# Fitting a helical minibinder to GrpE

A lone histidine stood out at this site on GrpE, a polar ring beside a helical surface rich in leucine, isoleucine and phenylalanine. The target came from an unclassified member of Candidatus Omnitrophota, and the binder was a 71-residue miniprotein that met it with two helices.

Target sequence: MPDKKDKNNNPEQLLPEEFVLSSDEYKALKEKADLADQHFDKFIRLQADVENMRKRSLKEKENFVKFASMGLINEFINILDEFELAKESAEKKHDAKLLFEGVNMITKHLQDILKNQGLTVISQTGVAFDHDRHEAVETAVLDDCDENTVVEVLRKGYSLNGRVIRPAMVKVSRKPLAA

Starting binder: DDDEEFEKEIEKLIKALRQFAEAIGAYLDGDDDDGVVEELFRAAQRLLKLLRKFLAQLRAQRAWRRAQRRR

Co-folded model of the target and the binder:
């Protein structure tokens, strides 16, 4: 029925008389217009809520992967400690050169892989003791360096992305007592 | 691709570690076991397991990122 199109196609034409609605007809049209506005506003808010939920979900998944990777890094650190102990034991025994070379190559390669994930080793000697990076477990009386200098690293420490996750166990210097 | 190169480095370490663990295992089948060598064998086996788990996580993360970029 194309006849309805003729009435709706000329909205800009001026009517010869005022267009009159009853009070009930006006209220009904206004209620429908208000509902349409309310539905449109609700639709826009829902789109924003969905986008915010999507962003939050992506961030939570990224954080979960990071936490799982940190847990694995802690396990790798524990295995590195076991390889370091095996290397030290092999050095004390005569039959160990091939094992020492193999352990050293595997340890170095694993350390390089973990460095690419943001792991930094705390193992420098000759530096001042730092409470945040070191745990002093032994002392050595030495005349030839400043007091509280790291003279030996007994167990390597580690930091991840700038945060110390395990301090190094170190031997620190002390001055001799005056006789 | 930097992610694929890193995964290849992990695969190289897995291969070397498997060969090393096999060599240790062969020596342990002799009755002259050293406690240090046995502990090293166990550590090598645990490291293999952890490296495979880590590689699987990296591959899953890469696949997830690629799926997000296509949408």
């Amino acid at each position: 029925m194309p006849d309805k199109k003729d009435k709706n196609n000329n909205p800009e034409q001026l009517l010869p008389e005022e267009f009159v609605l009853s009070s009930d007809e006006y209220k009904a049209l206004k209620e429908k217009a208000d509902l349409a506005d309310q539905h449109f506003d609700k639709f826009i808010r829902l789109q924003a809520d969905v986008e915010n939920m999507r962003k939050r979900s992506l961030k939570e998944k990224e954080n979960f992967v990071k936490f799982a990777s940190m847990g694995l890094i802690n396990e790798f650190i524990n295995i590195l400690d076991e390889f370091e102990l095996a290397k030290e034991s092999a050095e004390k025994k005569h039959d160990a050169k091939l094992l020492f070379e193999g352990v050293n190559m595997i340890t170095k390669h694993l350390q390089d892989i973990l460095k690419n994930q943001g792991l930094t080793v705390i193992s420098q000697t000759g530096v001042a003791f730092d409470h945040d990076r070191h745990e002093a477990v032994e002392t050595a009386v030495l005349d030839d360096c400043d007091e509280n200098t790291v003279v030996e690293v007994l167990r390597k420490g580690y930091s991840l992305n700038g945060r110390v996750i395990r301090p190094a166990m170190v031997k620190v210097s002390r001055k001799p007592l005056a006789a | 691709d930097d992610d694929e190169e890193f995964e290849k480095e992990i695969e190289k370490l897995i291969k070397a570690l498997r060969q090393f663990a096999e060599a240790i295992g062969a020596y342990l089948d002799g009755d002259d076991d050293d406690g240090v060598v046995e502990e090293l064998f166990r550590a090598a086996q645990r490291l293999l397991k952890l490296l495979r788990k880590f590689l699987a996580q990296l591959r899953a993360q890469r696949a997830w990122r690629r799926a997000q970029r296509r949408r």

The structures and every shift in binding were computed predictions, and none was checked by experiment.

## Trial 1: Leu13→Ala and Leu47→Trp

Binder Leu13, on the first helix, lay against target Ile106, His109, Leu110 and Ile113, while Leu47, on the second, met target Phe76, Ile79, Phe83 and Leu110. The pair of changes scored below the starting design. No reliable complex emerged; alanine may have left a hollow, or tryptophan may have crowded the interface.

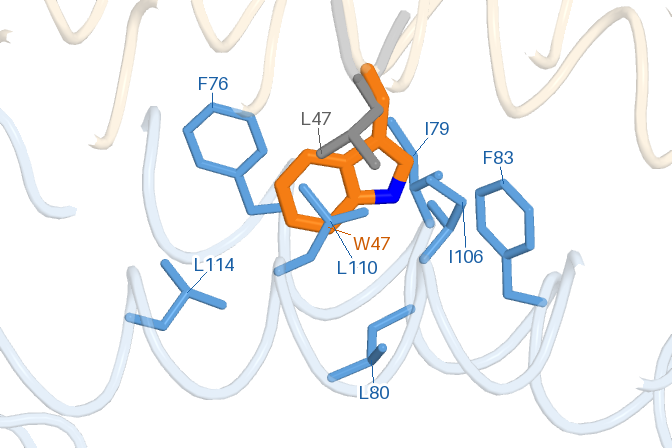
Leu47→Trp, with the old side chain gray, the new one orange and target residues, including Phe76, Ile79, Phe83 and Leu110, blue. The close-ups each come from a single predicted structure, whose polar contacts are dashed; the text follows the consensus of the predictions, so the two can differ.

## Trial 2: Ala43→Thr and Trp64→Ile

Binder Ala43 touched target Phe83, and Trp64, far along the second helix, rested on target Lys61 and Glu62. This variant ranked higher and became the best design so far. Thr43 kept Phe83, reached target Ile79 and hydrogen-bonded to target Glu82, while Ile64 found no lasting partner. Threonine's methyl and hydroxyl plausibly suited this border between greasy and charged surface, though neither change was tested alone.

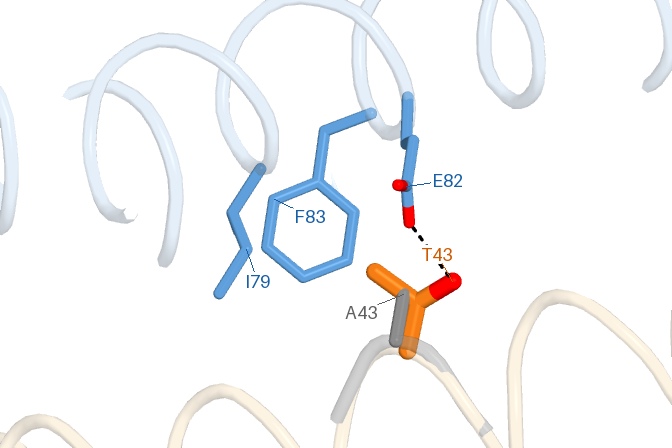
Ala43→Thr beside target Ile79, Glu82 and Phe83.

## Trial 3: Phe6→His and Asp34→Tyr

The binder's Phe6 covered target Ile113, Asn116 and Gln117, and its loop residue Asp34 formed a salt bridge with target Lys93. The predicted effect was strongly negative. The binder could not be placed with confidence, perhaps because a hydrophobic contact and a charge pair were disturbed together.

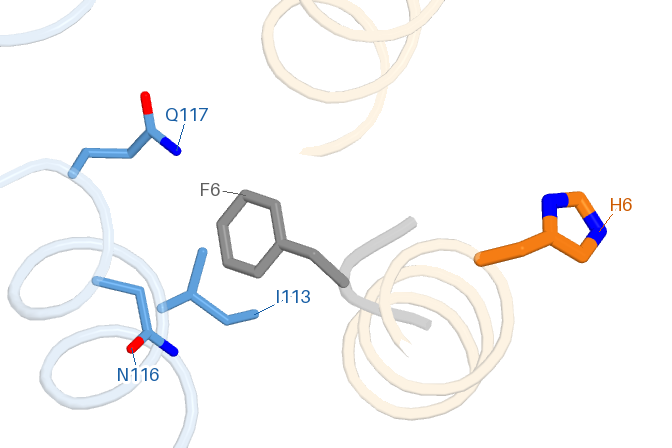
Phe6→His, overlaid on the earlier pose, near target Ile113, Asn116 and Gln117.

## Trial 4: Glu9→His and Phe54→Arg

Binder Glu9 only grazed target His109 and Ile113, whereas Phe54 sat against target Leu72, Phe76 and Gln117. Together the changes were predicted to weaken binding greatly, and the docking was uncertain. Forcing arginine's charge onto a largely nonpolar patch seemed the likelier cause, but the changes were not separated.

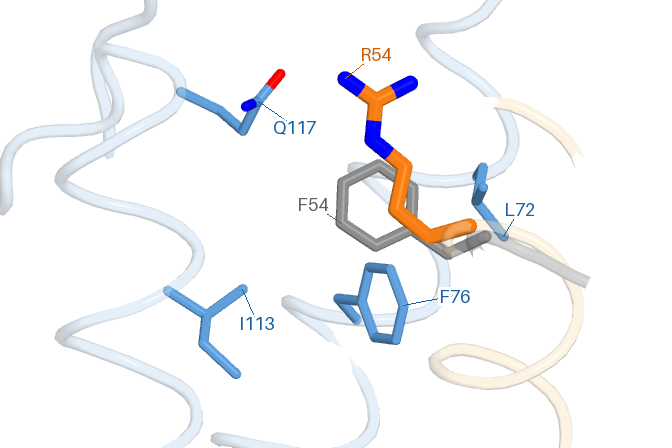
Phe54→Arg, overlaid on the earlier pose, with target Leu72, Phe76, Ile113 and Gln117.

## Trial 5: Arg46→Lys

Arg46 of the binder leaned on target Ile79 and paired with target Glu82. Lysine ranked lower. It kept the salt bridge but lost Ile79, suggesting that arginine offered packing as well as charge. Elsewhere, binder Asp3 and Val37 picked up target Asn63 and Leu99, respectively, while binder Phe6 and Phe54 let go of target Asn116 and Gln117, so the cause may not have been purely local.

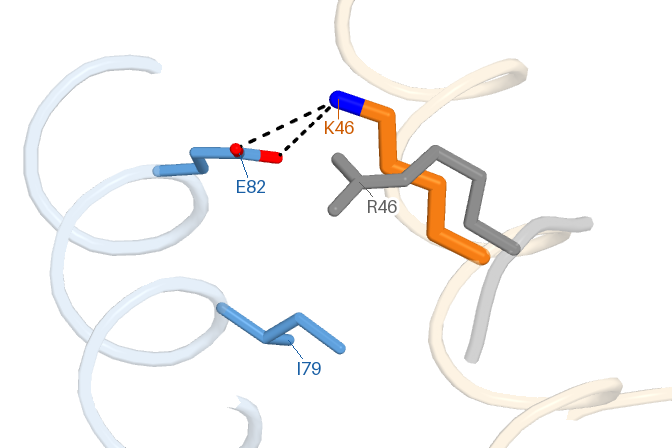
Arg46→Lys near target Ile79 and Glu82, with the old binder overlaid on the new pose.

## Trial 6: Ala44→Ile

Binder Ala44 scarcely reached target Phe83. Isoleucine was predicted to strengthen binding and was carried forward. Ile44 packed against the ring, probably filling space that a methyl group had left open. The gain came even though binder Leu13 lost contact with target Ile106.

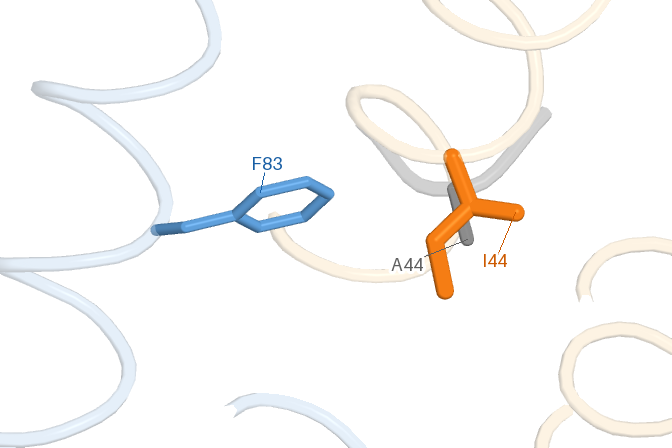
Ala44→Ile next to target Phe83.

## Trial 7: Val36→Ala and Gln57→Met

On the binder's second helix, Val36 rested on target Ser89, and Gln57 brushed target Ser69 and Leu72. The variant scored far below the best design so far. Met57 settled onto target Ala68, Ser69 and Leu72, but Ala36 hardly reached Ser89 and the binder shifted position. The new packing apparently could not offset the smaller side chain at position 36 or the altered seating.

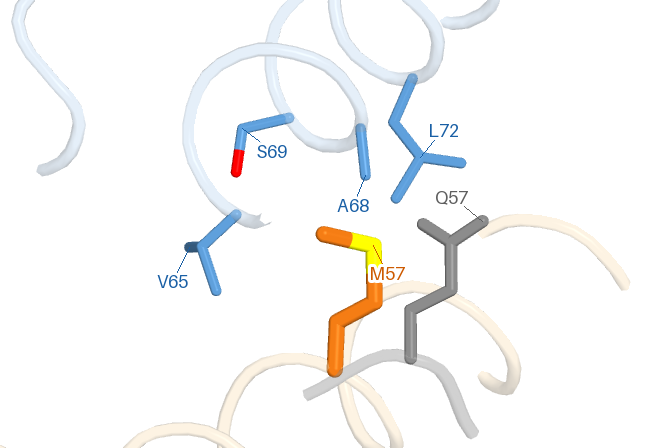
Gln57→Met with target Val65, Ala68, Ser69 and Leu72.

## Trial 8: Asp34→Val

In the binder's loop, Asp34 was paired with target Lys93. Replacing it had a large negative predicted effect. Val34 made no persistent contact with the target. Since this change came alone, it argued that the salt bridge mattered, although valine might also have suited the loop's shape poorly.

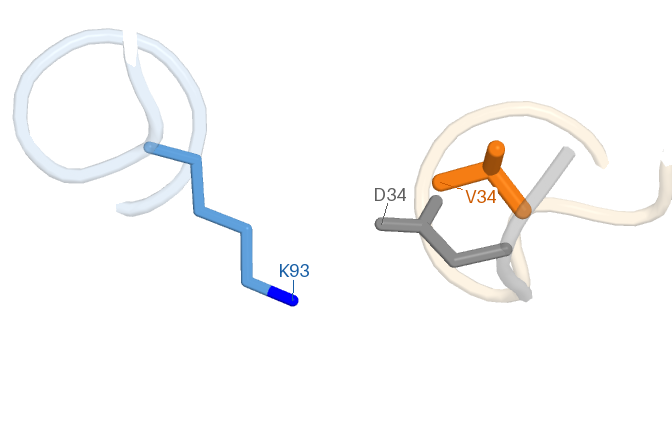
Asp34→Val near target Lys93.

## Trial 9: Leu17→Tyr and Arg46→Phe

Binder Leu17 touched target Ile106, and Arg46 still engaged target Ile79 and Glu82. With aromatic rings at both positions, the design ranked far lower and gave no trustworthy arrangement. Phenylalanine could not supply a salt bridge, and tyrosine may have been too bulky for leucine's place; either could have been responsible.

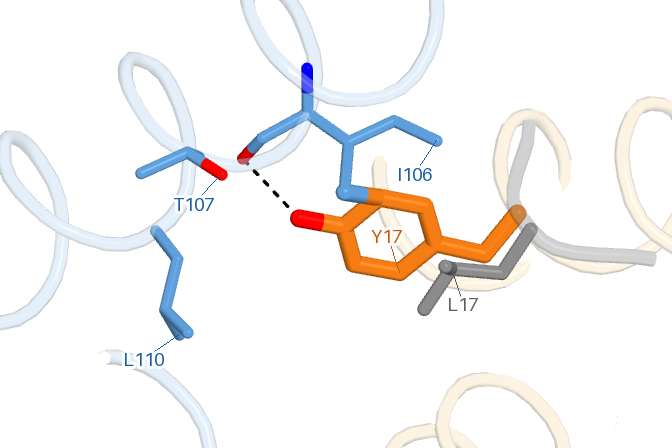
Leu17→Tyr with target Ile106, Thr107 and Leu110.

## Trial 10: Leu40→Phe

The binder's Leu40 nestled against target Phe83 and Val103. This single change was predicted to weaken binding sharply. The modelled complex was too uncertain to read contacts from, but because both side chains were hydrophobic, the trouble probably lay in the ring's size and flat, rigid shape.

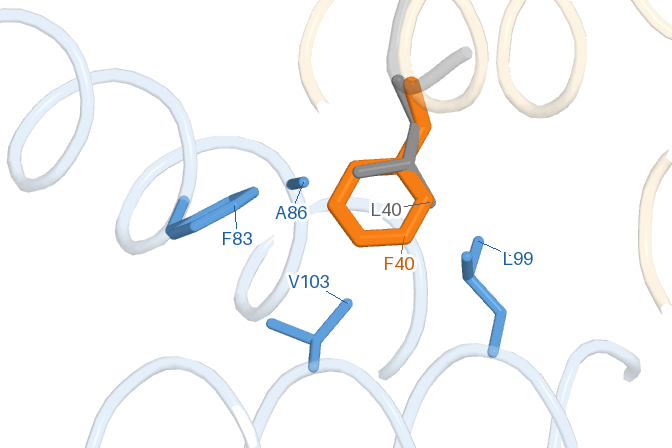
Leu40→Phe among target Phe83, Ala86, Leu99 and Val103.

## Trial 11: Ala16→Glu and Val36→Leu

Binder Ala16 had no stable partner on the target, and Val36 touched only target Ser89. The variant scored above the best design so far, and both changes were kept. Leu36 spread across target Ala86, Ser89, Ala90, Lys93 and Leu99. Glu16 hydrogen-bonded to target His109, which also gained a hydrogen bond from binder Glu9 and packing from binder Lys12. Leucine's longer reach, the polar network around the histidine, or both could have accounted for the gain.

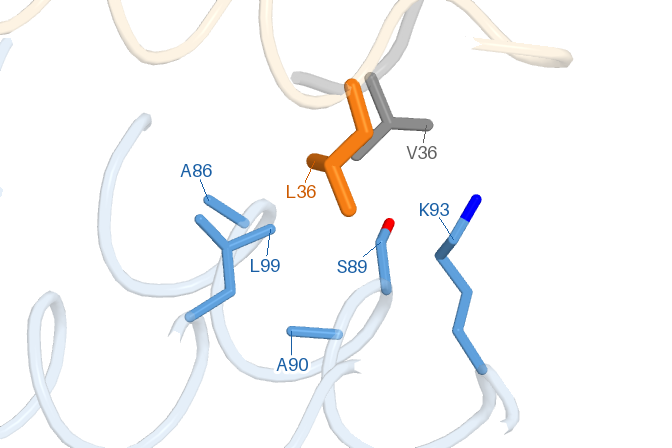
Val36→Leu with target Ala86, Ser89, Ala90, Lys93 and Leu99.

## Trial 12: Leu13→Arg and Arg65→Tyr

Binder Leu13 lay on target His109, Leu110 and Ile113, while Arg65 had no consistent contact. The predicted effect was heavily negative, with no dependable placement of the binder. Burying a charge at position 13 was the more plausible cause, though the tyrosine could not be excluded.

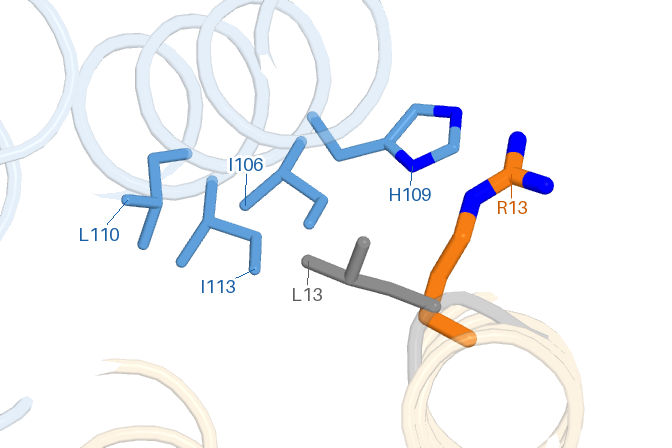
Leu13→Arg beside target Ile106, His109, Leu110 and Ile113.

## Trial 13: Leu50→Phe and Arg65→Met

Leu50 of the binder fitted among target Leu72, Glu75, Phe76 and Ile79, and binder Arg65 remained unengaged. The pair ranked much lower. Phe50 lost Leu72, while Met65 reached target Glu62. Farther away, binder Phe6, Ile24 and Asp33 lost their respective contacts with target Asn116, Leu99 and Lys93. The larger ring may have nudged the helices out of place, though the methionine could have contributed.

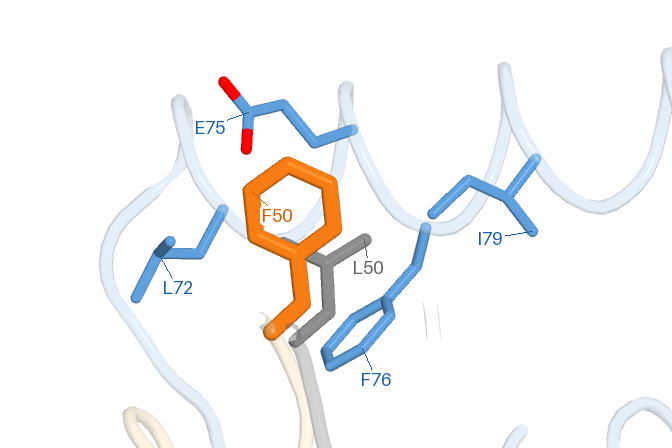
Leu50→Phe with target Leu72, Glu75, Phe76 and Ile79.

## Trial 14: Leu40→His and Leu51→Tyr

Binder Leu40 now contacted target Phe83, Leu99 and Val103, and Leu51 met target Phe76. These changes were predicted to weaken binding substantially, and no convincing complex formed in the model. Both put rings with polar groups where leucine had faced nonpolar surface, which may have cost both fit and the energy of shedding water.

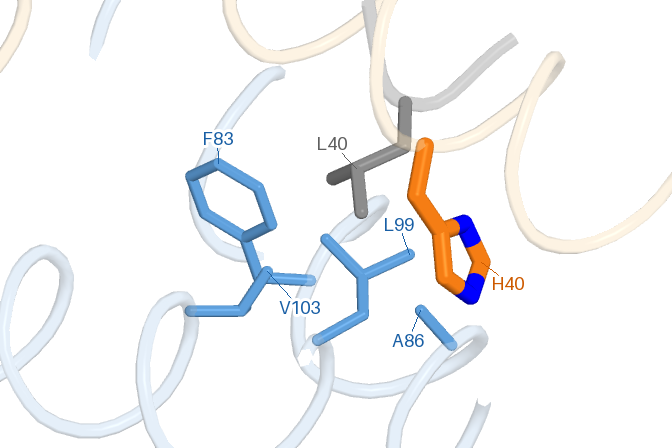
Leu40→His among target Phe83, Ala86, Leu99 and Val103.

## Trial 15: Glu9→Lys and Leu36→Ala

Binder Glu9 hydrogen-bonded to target His109, and Leu36 covered the target patch around Ser89. The variant scored far below the best design so far. Lys9 found no regular partner, and Ala36 only skimmed target Ser89 and Lys93. Binder Lys12 also left His109, and binder Asp33 lost its salt bridge to Lys93. Loosening in either region could have explained the drop.

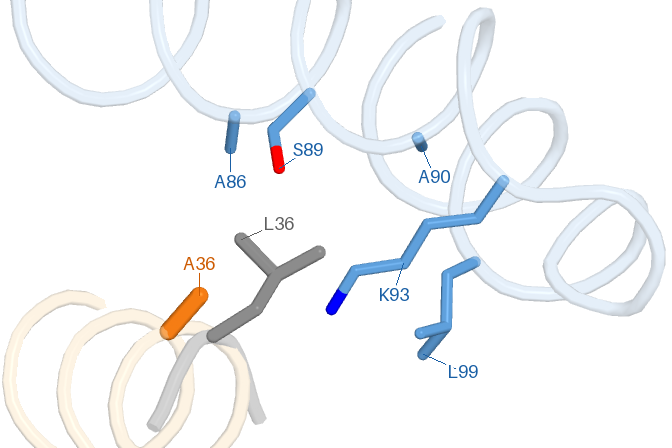
Leu36→Ala with target Ala86, Ser89, Ala90, Lys93 and Leu99.

## The final design and what the target favored

The best design overall came from trial 11 and ranked far higher than the start, with a confidently predicted interface. It carried Ala16→Glu, Val36→Leu, Ala43→Thr, Ala44→Ile and Trp64→Ile.

Final binder: DDDEEFEKEIEKLIKELRQFAEAIGAYLDGDDDDGLVEELFRTIQRLLKLLRKFLAQLRAQRAIRRAQRRR

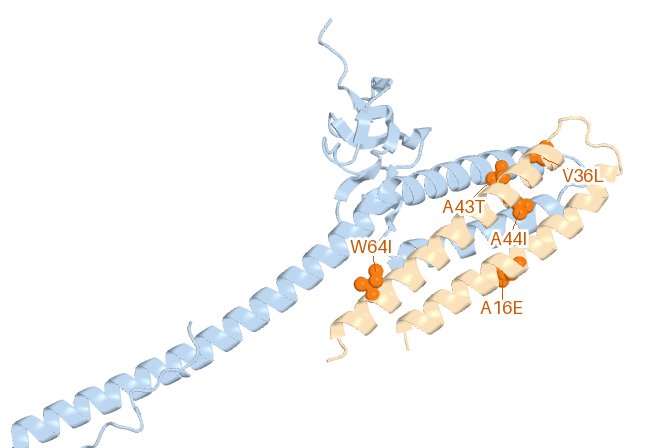
The final complex, with the target pale blue, the binder pale orange and side chains that differ from the start as orange spheres.

The predictions favored a closely fitted hydrophobic face. Binder Phe6, Ile10, Leu13, Leu17 and Phe20 followed the target from Gly102 to Gln117, while binder Leu40, Leu47, Leu50, Leu51 and Phe54 covered target Leu72, Phe76, Ile79 and Phe83. Extra aliphatic bulk was favored where a small residue fell short, most clearly with Ile44 and, alongside another change, with Leu36.

Around that core, the preferred binder offered matched polar partners: Glu9 and Glu16 for target His109, Asp33 and Asp34 for target Lys93, and Thr43 and Arg46 for target Glu82, with arginine preferred to lysine.

Single changes argued against phenylalanine at binder position 40 and against trading away the acid at 34. Less directly, paired changes suggested avoiding rings in place of the other interface leucines, polar or charged residues at 6, 13 and 54, and alanine at 13 or 36.